# Editing a nanobody against a PBECR2 nuclease fold protein

A phenylalanine flanked by two prolines sat in a loop of the target, a PBECR2 nuclease fold domain-containing protein from Vibrionaceae. Leucines and an aspartate lay just before it in the chain. The binder was a 115-residue nanobody.

Target sequence: MISEVKGQRNWQDYGLKDLREINQDLHLPFPKELKKAESIEDAIALVAEVFSLLPDDDFVAIDCCIGQLIVQRNNIEHIVEKRNDARERYAPHALATIKNPFEVWEVMYEKEERRYAFIGLFAQKRQMLVIVSIQKDNVLWNFMHTDKKRLNKHRHGQLIYPTAEKQKAANE

Starting nanobody: EVQLVESGGGLVQAGESLRLSCAASGSLSSFRYMGWYRQPPGKQREGVAAINSGGSTLYAESVKGRFAISKANAKNTVYLQMNSLRPEDTAVYYCKVVDGLKAYWGQGTQVTVSS

Computed backbone of the complex, before any changes:
């Protein structure tokens, strides 16, 4: 397992707000979380269904602000394997975050690996982090529901979305 | 500043349809999405549908399959087609635009569905 490089330029260095200070009107009002699946097999099937990954296909492509994001069937299991987390409940939020992120960061990892971190804000207690592997040609690596305090820690590296020009306009 | 004007509300019978429209005036420099919310009598405002610049849509579970949101690309206008209306759809419907870190709301249009 590799870790994020420490000391990367973060949201405070960019002059951005703490997520806890973001106006609630900027939060997506849906989706709602799903019920916990009864088994890991059911959890995998549920996540695949949310992403429209057909039973006969090994992957599906989703258009988003980085181009195409690839969801591979064989990557779903490790996302949902911790049954106490029951991450499949938040698969719809992961899809919504891919399609309408609050921010996207390109984060440097050890061994010169890079990943995108998509930040999703919702009108609920849990928010969304989606991790995309750049080295594997923009493959969905992980997603997890989390709180805003923890989500702030992932806001570092290079801010890809919104672009620097749009950030100036939005913050003025 | 951005101004939003909703139209198309009214009184209809259960099972009938209505089409709401929302026109945004002004400049949208960092457009994120437009959407519809509703506030039923005595209840909190809730999200109904949203559409982003690329045409991707999101719906509340209570309206999936009955309501359809669409966008007129050239006019900064969104529509909400409401089919198979039910008495519980009765609400003031509000349009919202999210542009960067700013949200703009319309004044609302009343939809009343009688049984």
């Amino acid at each position: 397992m590799i870790s994020e490089v420490k000391g990367q330029r973060n949201w405070q260095d960019y002059g951005l707000k703490d997520l806890r200070e973001i106006n609630q009107d900027l939060h997506l009002p849906f989706p709602k979380e799903l019920k916990k699946a009864e088994s890991i097999e059911d959890a995998i099937a549920l996540v695949a269904e949310v992403f429209s990954l057909l039973p006969d296909d090994d992957f599906v492509a989703i258009d988003c602000c980085i181009g195409q994001l690839i969801v591979q069937r064989n990557n779903i299991e490790h996302i949902v394997e911790k049954r106490n987390d029951a991450r499949e409940r938040y698969a719809p939020h992961a899809l919504a975050t891919i399609k309408n992120p609050f921010e996207v960061w390109e984060v440097m990892y050890e061994k010169e690996e890079r990943r995108y971190a998509f930040i999703g804000l919702f009108a609920q207690k849990r928010q969304m982090l989606v991790i995309v592997s750049i080295q594997k040609d923009n493959v969905l690596w992980n997603f997890m529901h989390t709180d805003k305090k923890r989500l702030n820690k992932h806001r570092h590296g290079q801010l890809i979305y919104p672009t620097a020009e749009k950030q100036k306009a939005a913050n003025e | 500043e951005v101004q939003l004007v909703e139209s198309g509300g009214g009184l209809v019978q259960a099972g009938e349809s209505l089409r709401l429209s929302c026109a945004a005036s002004g400049s949208l420099s960092s457009f994120r999405y437009m959407g519809w919310y509703r506030q039923p009598p005595g209840k909190q405002r809730e999200g109904v549908a949203a559409i982003n610049s690329g045409g991707s849509t999101l719906y509340a579970e209570s309206v999936k399959g009955r309501f359809a949101i669409s966008k007129a690309n050239a006019k900064n206008t969104v529509y909400l087609q409401m089919n198979s209306l039910r008495p519980e759809d009765t609400a003031v419907y509000y349009c919202k635009v999210v542009d960067g870190l700013k949200a703009y709301w319309g004044q609302g249009t009343q939809v009343t569905v009688s049984s």

All structures were predicted, and each verdict on binding came from a computed assessment of the interface rather than a measurement. Residues are numbered sequentially along each chain, not by an antibody scheme. Every edit was made in the nanobody, on the best version so far, called the working design.

## Design 1: S56T

S56 in CDR2 rested against the target's K99. With threonine there, predicted binding was weaker. The model could not place the binder reliably, leaving the cost of the extra methyl group unexplained.

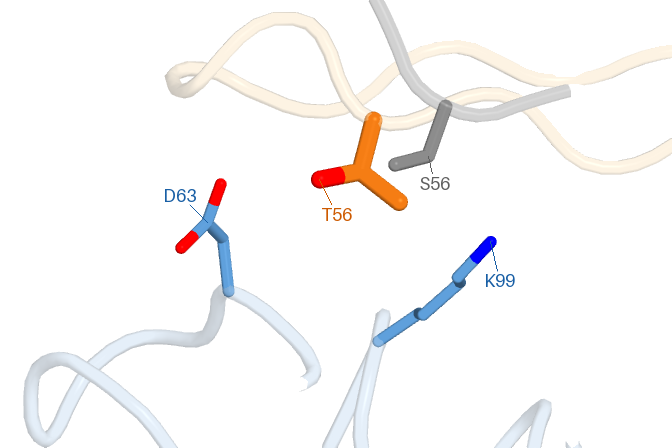
S56T near target D63 and K99, with the old side chain gray, the new one orange and target residues blue. In every panel, a dashed line is a polar contact in that particular model; the text counts only contacts that most of the models share.

## Design 2: L101H

L101 in CDR3 lay against the target's L26 and F102. The histidine variant ranked worse and had no dependable binding geometry. A polar ring may have been a poor partner for those two hydrophobic side chains.

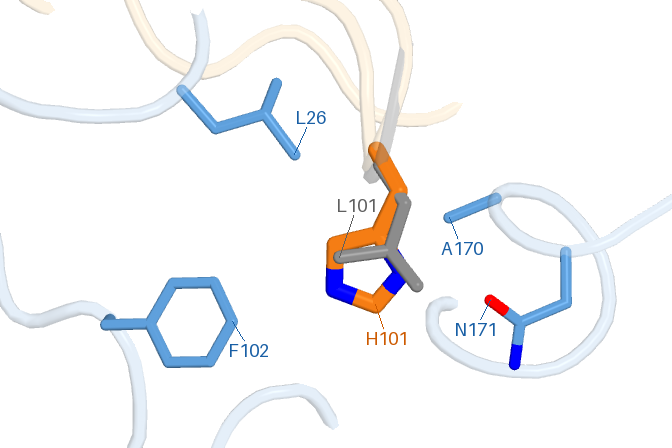
L101H near target L26 and F102.

## Design 3: R32Y, K102R and A103G

R32 in CDR1 touched the target's F102 and hydrogen-bonded to its backbone. In CDR3, K102 grazed target L26 and E172, and A103 met target D25. Together the edits lowered predicted affinity. The arrangement of the complex was uncertain, and no edit could be singled out.

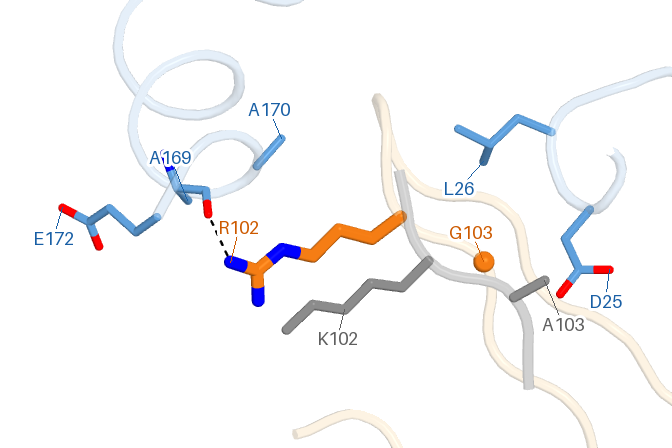
K102R and A103G near target D25, L26 and E172.

## Design 4: A50V

A50 in CDR2 touched the target's F30. Valine was predicted to stabilize the complex. It kept that contact and also reached target P29, probably because its two methyl groups filled space beside the nonpolar loop. A50V entered the working design.

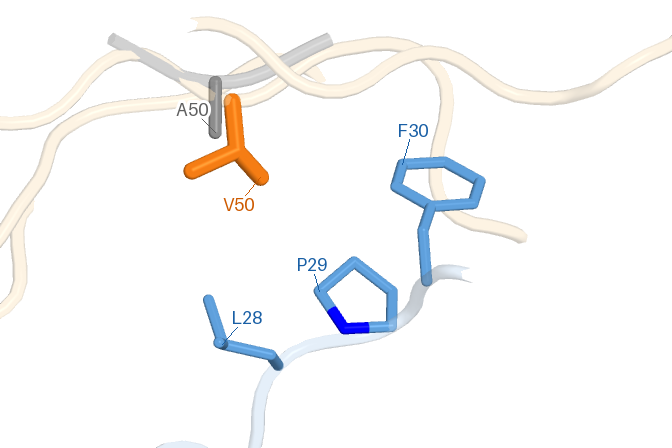
A50V near target L28, P29 and F30.

## Design 5: N52D, L58R and K102G

In CDR2, N52 hydrogen-bonded to the backbone of target K99, and L58 nestled against target L28, F30 and A96. The binder's K102 was peripheral. This design ranked far worse, with no reliable placement. Losing the amide donor at 52 or bringing charge to a hydrophobic patch could each have contributed.

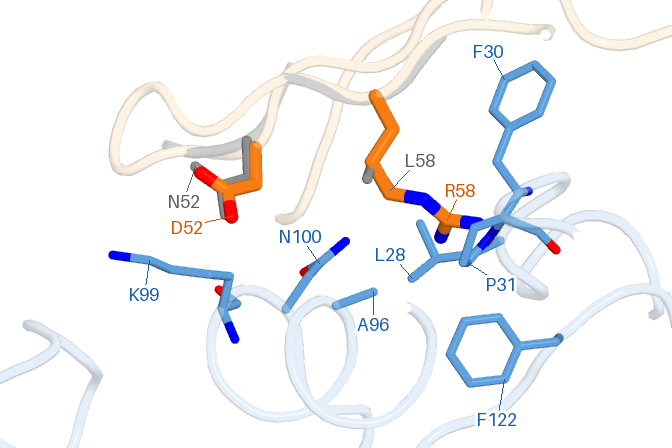
L58R and N52D near target L28, F30 and K99, overlaid on the earlier design's pose.

## Design 6: Y33A, S56T and L58F

Y33 in CDR1 touched target L28 and hydrogen-bonded to the backbone of target H27. S56 met target K99, and L58 met target L28, F30 and A96. Predicted binding was much weaker, and the model settled on no clear complex. Removing the tyrosine ring may have left a gap, though S56T had already been unfavorable alone.

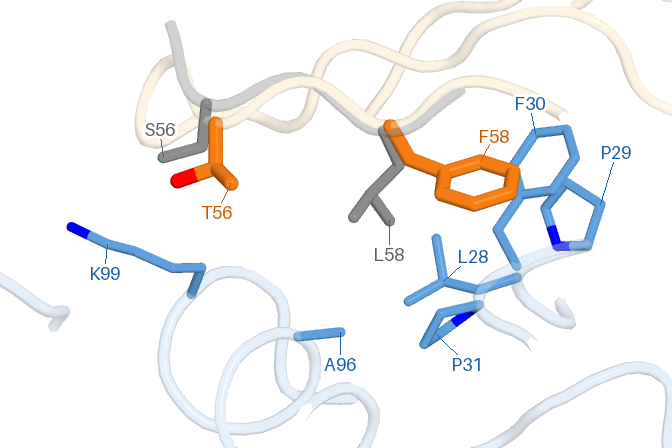
L58F and S56T near target L28, F30 and K99, superimposed on the earlier design's pose.

## Design 7: R32P, S56N and L101I

R32 and L101 both contacted the target's F102, L101 also touched its L26, and S56 lay by its K99. The variant was expected to be a much weaker binder, and its position was unresolved. Proline could not reproduce arginine's side-chain hydrogen bonding, but the three effects were inseparable.

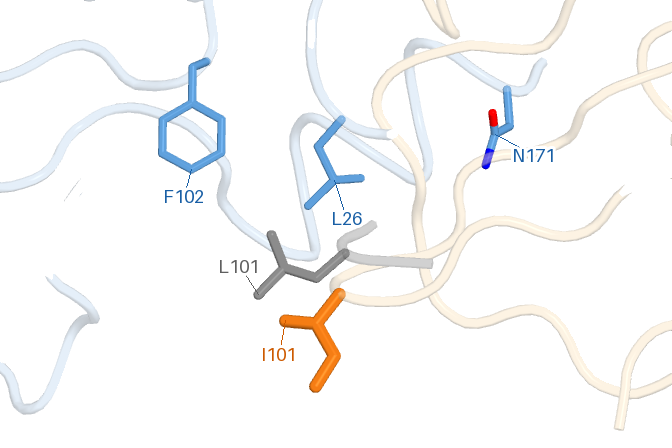
L101I near target L26 and F102.

## Design 8: V98L

V98 in CDR3 rested on the target's L26. Predicted affinity was lower with leucine. The L26 contact survived, and the binder's Y33 gained one with target N100, so the contacts did not explain the decline.

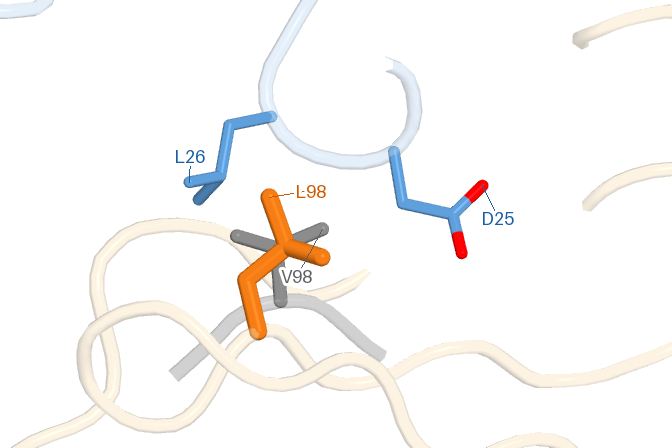
V98L near target D25 and L26.

## Design 9: S30D

S30 in CDR1 only brushed the target's K166 and A170. With aspartate, predicted binding was essentially unchanged. D30 lay against K166 and formed a salt bridge with it, but at an interface edge such a pair may only repay the cost of shedding water. The working design kept serine.

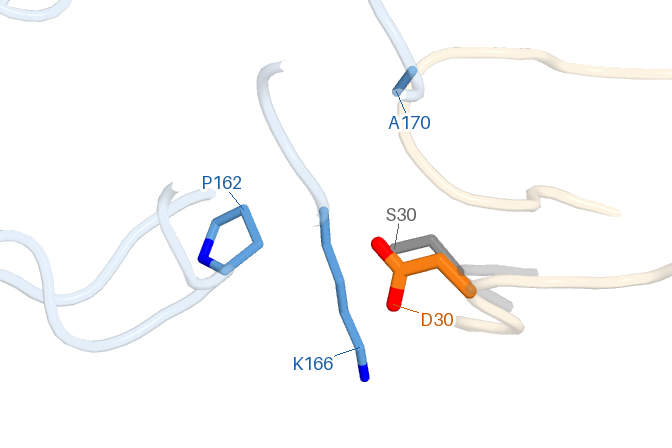
S30D near target K166 and A170.

## Design 10: K96N

K96 at the base of CDR3 hydrogen-bonded to the backbone of target D25. Asparagine was predicted to destabilize the complex. It made no consistent contact with the target, probably because it was too short, and it also removed a positive charge near the aspartate.

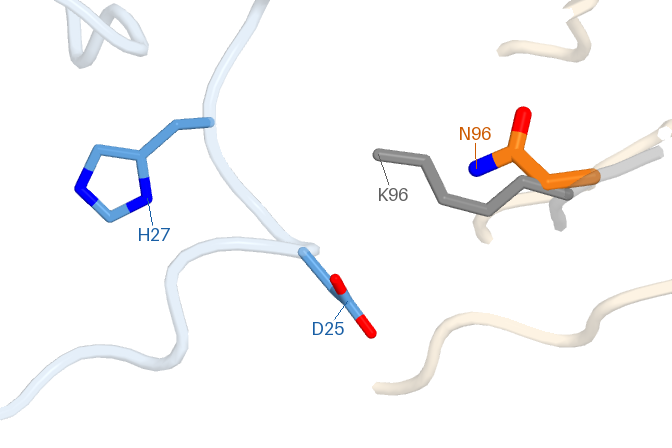
K96N near target D25 and H27.

## Design 11: N52K

N52 formed a hydrogen bond with the backbone of target K99. Lysine made predicted binding much weaker and left the binder without a credible placement. A long, positive side chain beside the target's own lysine may have caused crowding or repulsion.

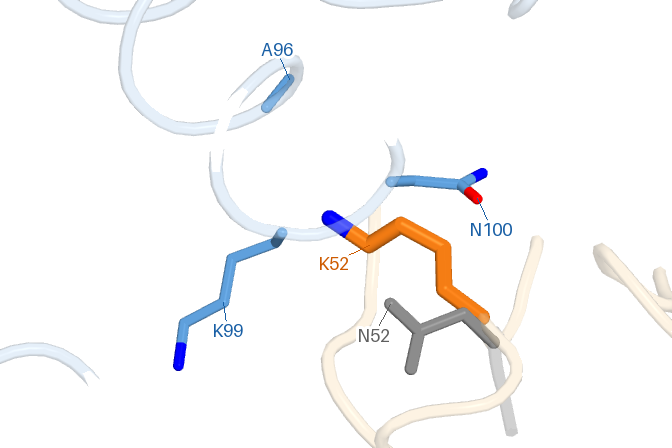
N52K near target K99 and N100, laid over the earlier design's pose.

## Design 12: L58W, Y59I and V98N

L58 touched target L28, F30 and A96, its CDR2 neighbor Y59 skimmed target F30, and V98 met target L26. The combination ranked far worse and gave no trustworthy geometry. Excess bulk at 58 and polarity at 98 were plausible, unseparated causes.

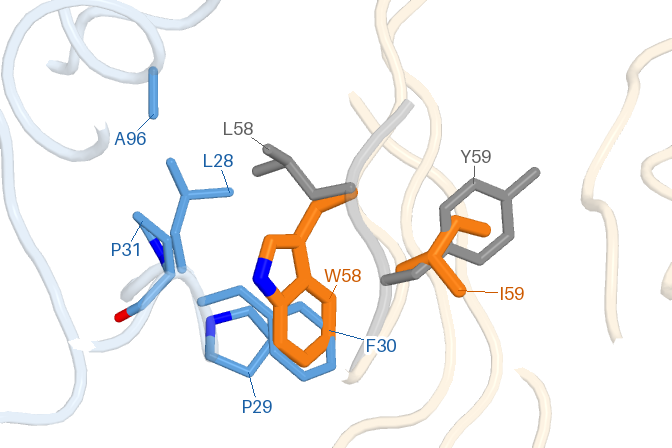
L58W and Y59I near target L28, F30 and A96, overlaid on the earlier design's pose.

## Design 13: Y33F

Y33 touched target L28 and hydrogen-bonded to the backbone of target H27. Predicted affinity was much higher with phenylalanine. The hydrogen bond disappeared, and the ring now contacted both L26 and L28 of the target. The hydroxyl had perhaps been costly to bury, or had held the ring away from its best fit. Y33F joined A50V in the working design.

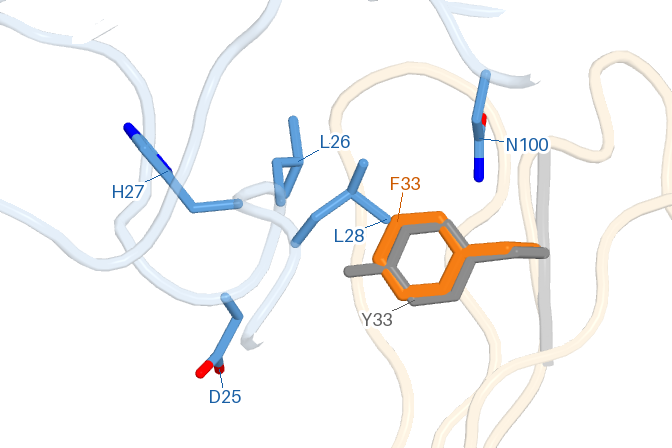
Y33F near target L26, H27 and L28.

## Design 14: L58F

L58 fitted against the target's L28, F30 and A96. Phenylalanine, now tried alone, ranked worse. It retained F30 and A96 but lost L28, suggesting that a flat ring matched this surface less well than branched leucine.

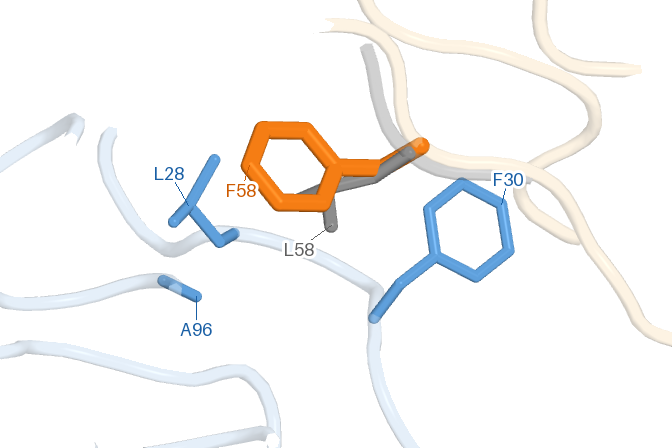
L58F near target L28, F30 and A96.

## Design 15: F33M

F33 spanned the target's L26 and L28. The methionine variant was expected to be a weaker binder. M33 held only L26, although the binder's L101 gained a contact with target K17. A slender, flexible chain apparently covered the leucines less well than a ring.

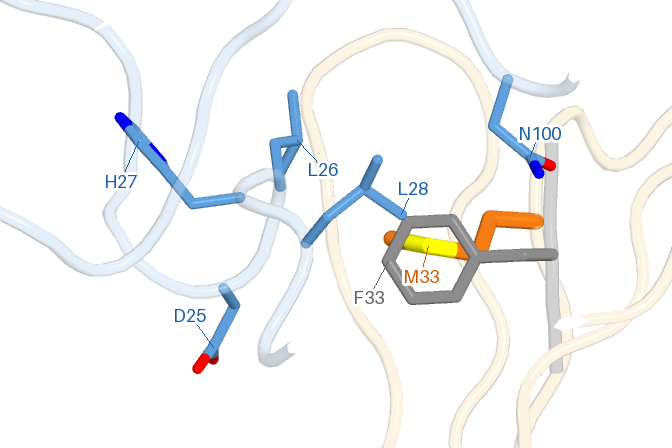
F33M near target L26 and L28.

## Design 16: F33R

Arginine replaced the same ring that lay across target L26 and L28. Predicted binding was weaker. R33 touched L28 and hydrogen-bonded to the backbone of L26, while the binder's V50 regained contact with target F30. These gains probably did not offset placing a charge among leucines.

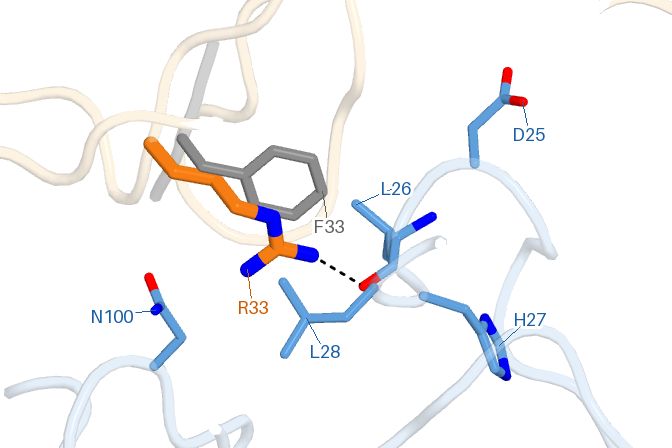
F33R near target L26, H27 and L28.

## Design 17: S30D, F33W and N52I

S30 now hydrogen-bonded to the backbone of target K166, F33 covered target L26 and L28, and N52 bonded to the backbone of target K99. The three edits were predicted to stabilize the complex and were all carried into the working design.

D30 formed a salt bridge with target K166 and a hydrogen bond with target Y161, lying against both. W33 covered target L28 and P29, and I52 traded the hydrogen bond for packing against target K99 and N100. Elsewhere, R32 added contacts with the target's Y161 and P101 backbone, and V50 regained target F30. S56 lost its packing against target K99, and L58 lost target L28 and A96.

Broader nonpolar cover and the polar network around Y161 may both have helped. No edit could take the credit, and S30D alone had been neutral in an earlier background.

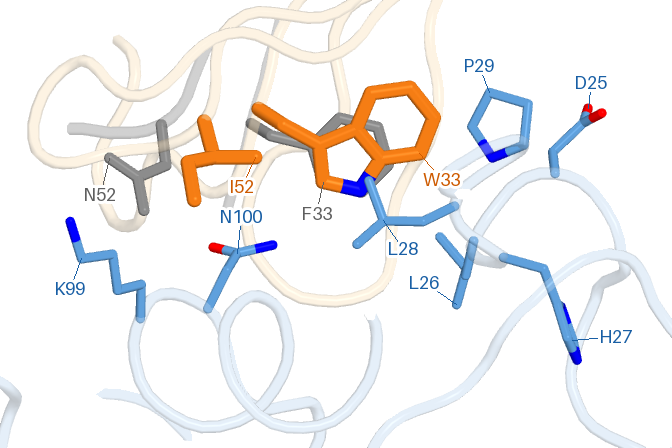
F33W and N52I near target L28, P29, K99 and N100.

## Design 18: R32Y, W33Q and K102Y

R32 hydrogen-bonded to the target's Y161 and its P101 and F102 backbone, W33 covered target L28 and P29, and K102 grazed target L26 and A170. Predicted affinity was far lower. Y32 made no lasting contact, Q33 only brushed target L28 and N100, and D30 lost target Y161 and its packing against K166. The binder's Y102 reached target A169, which apparently could not compensate for the lost hydrogen bonds and aromatic cover.

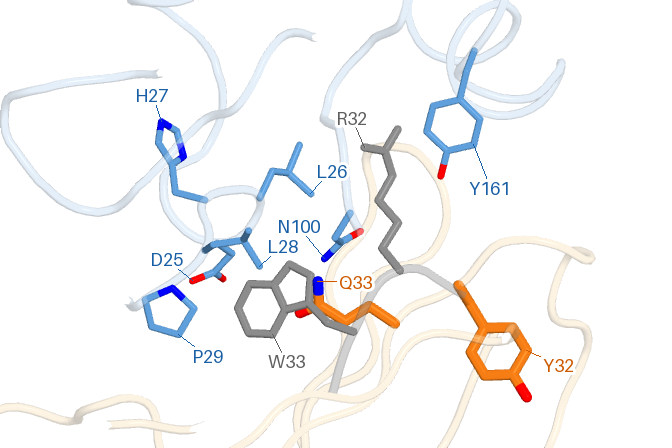
W33Q and R32Y near target L28, P29 and Y161.

## What the predictions favored

Design 17 was the best overall. Carrying S30D, Y33W, A50V and N52I, it ranked far better than the start and had a confidently modelled interface.

Final nanobody: EVQLVESGGGLVQAGESLRLSCAASGSLSDFRWMGWYRQPPGKQREGVAVIISGGSTLYAESVKGRFAISKANAKNTVYLQMNSLRPEDTAVYYCKVVDGLKAYWGQGTQVTVSS

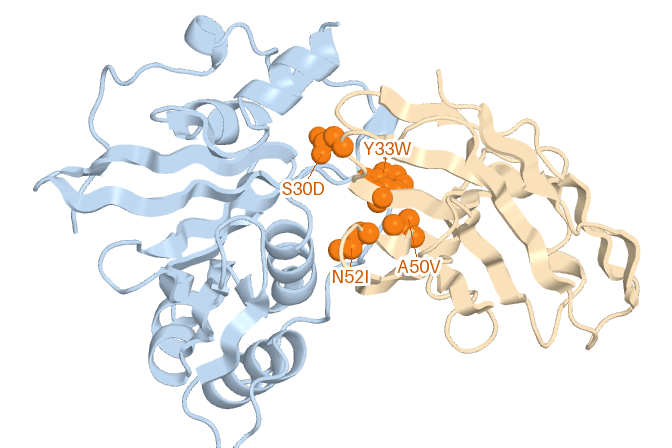
The final complex, with the target pale blue, the binder pale orange and side chains that differ from the start as orange spheres.

The predictions favored nonpolar cover for the target's L26, L28, P29 and F30. The clearest evidence was for phenylalanine at binder position 33 and valine at 50, with tryptophan at 33 and isoleucine at 52 supported only in combination. V98 and the leucines at 58 and 101 were best retained, and framework Y37 and A60 added contacts with target P29 and F30.

Polar partners surrounded this patch. The binder's K96 formed a salt bridge with target D25, which also hydrogen-bonded to framework W105. R32 and D30 engaged the target's Y161, P101–F102 backbone and K166, while the small S56 hydrogen-bonded to target K99.

The predictions argued against methionine or arginine at 33, lysine at 52, asparagine at 96, histidine at 101, and larger side chains at 56, 58 and 98. A new hydrogen bond or salt bridge did not by itself ensure stronger predicted binding; both gains from single edits came with added nonpolar contact.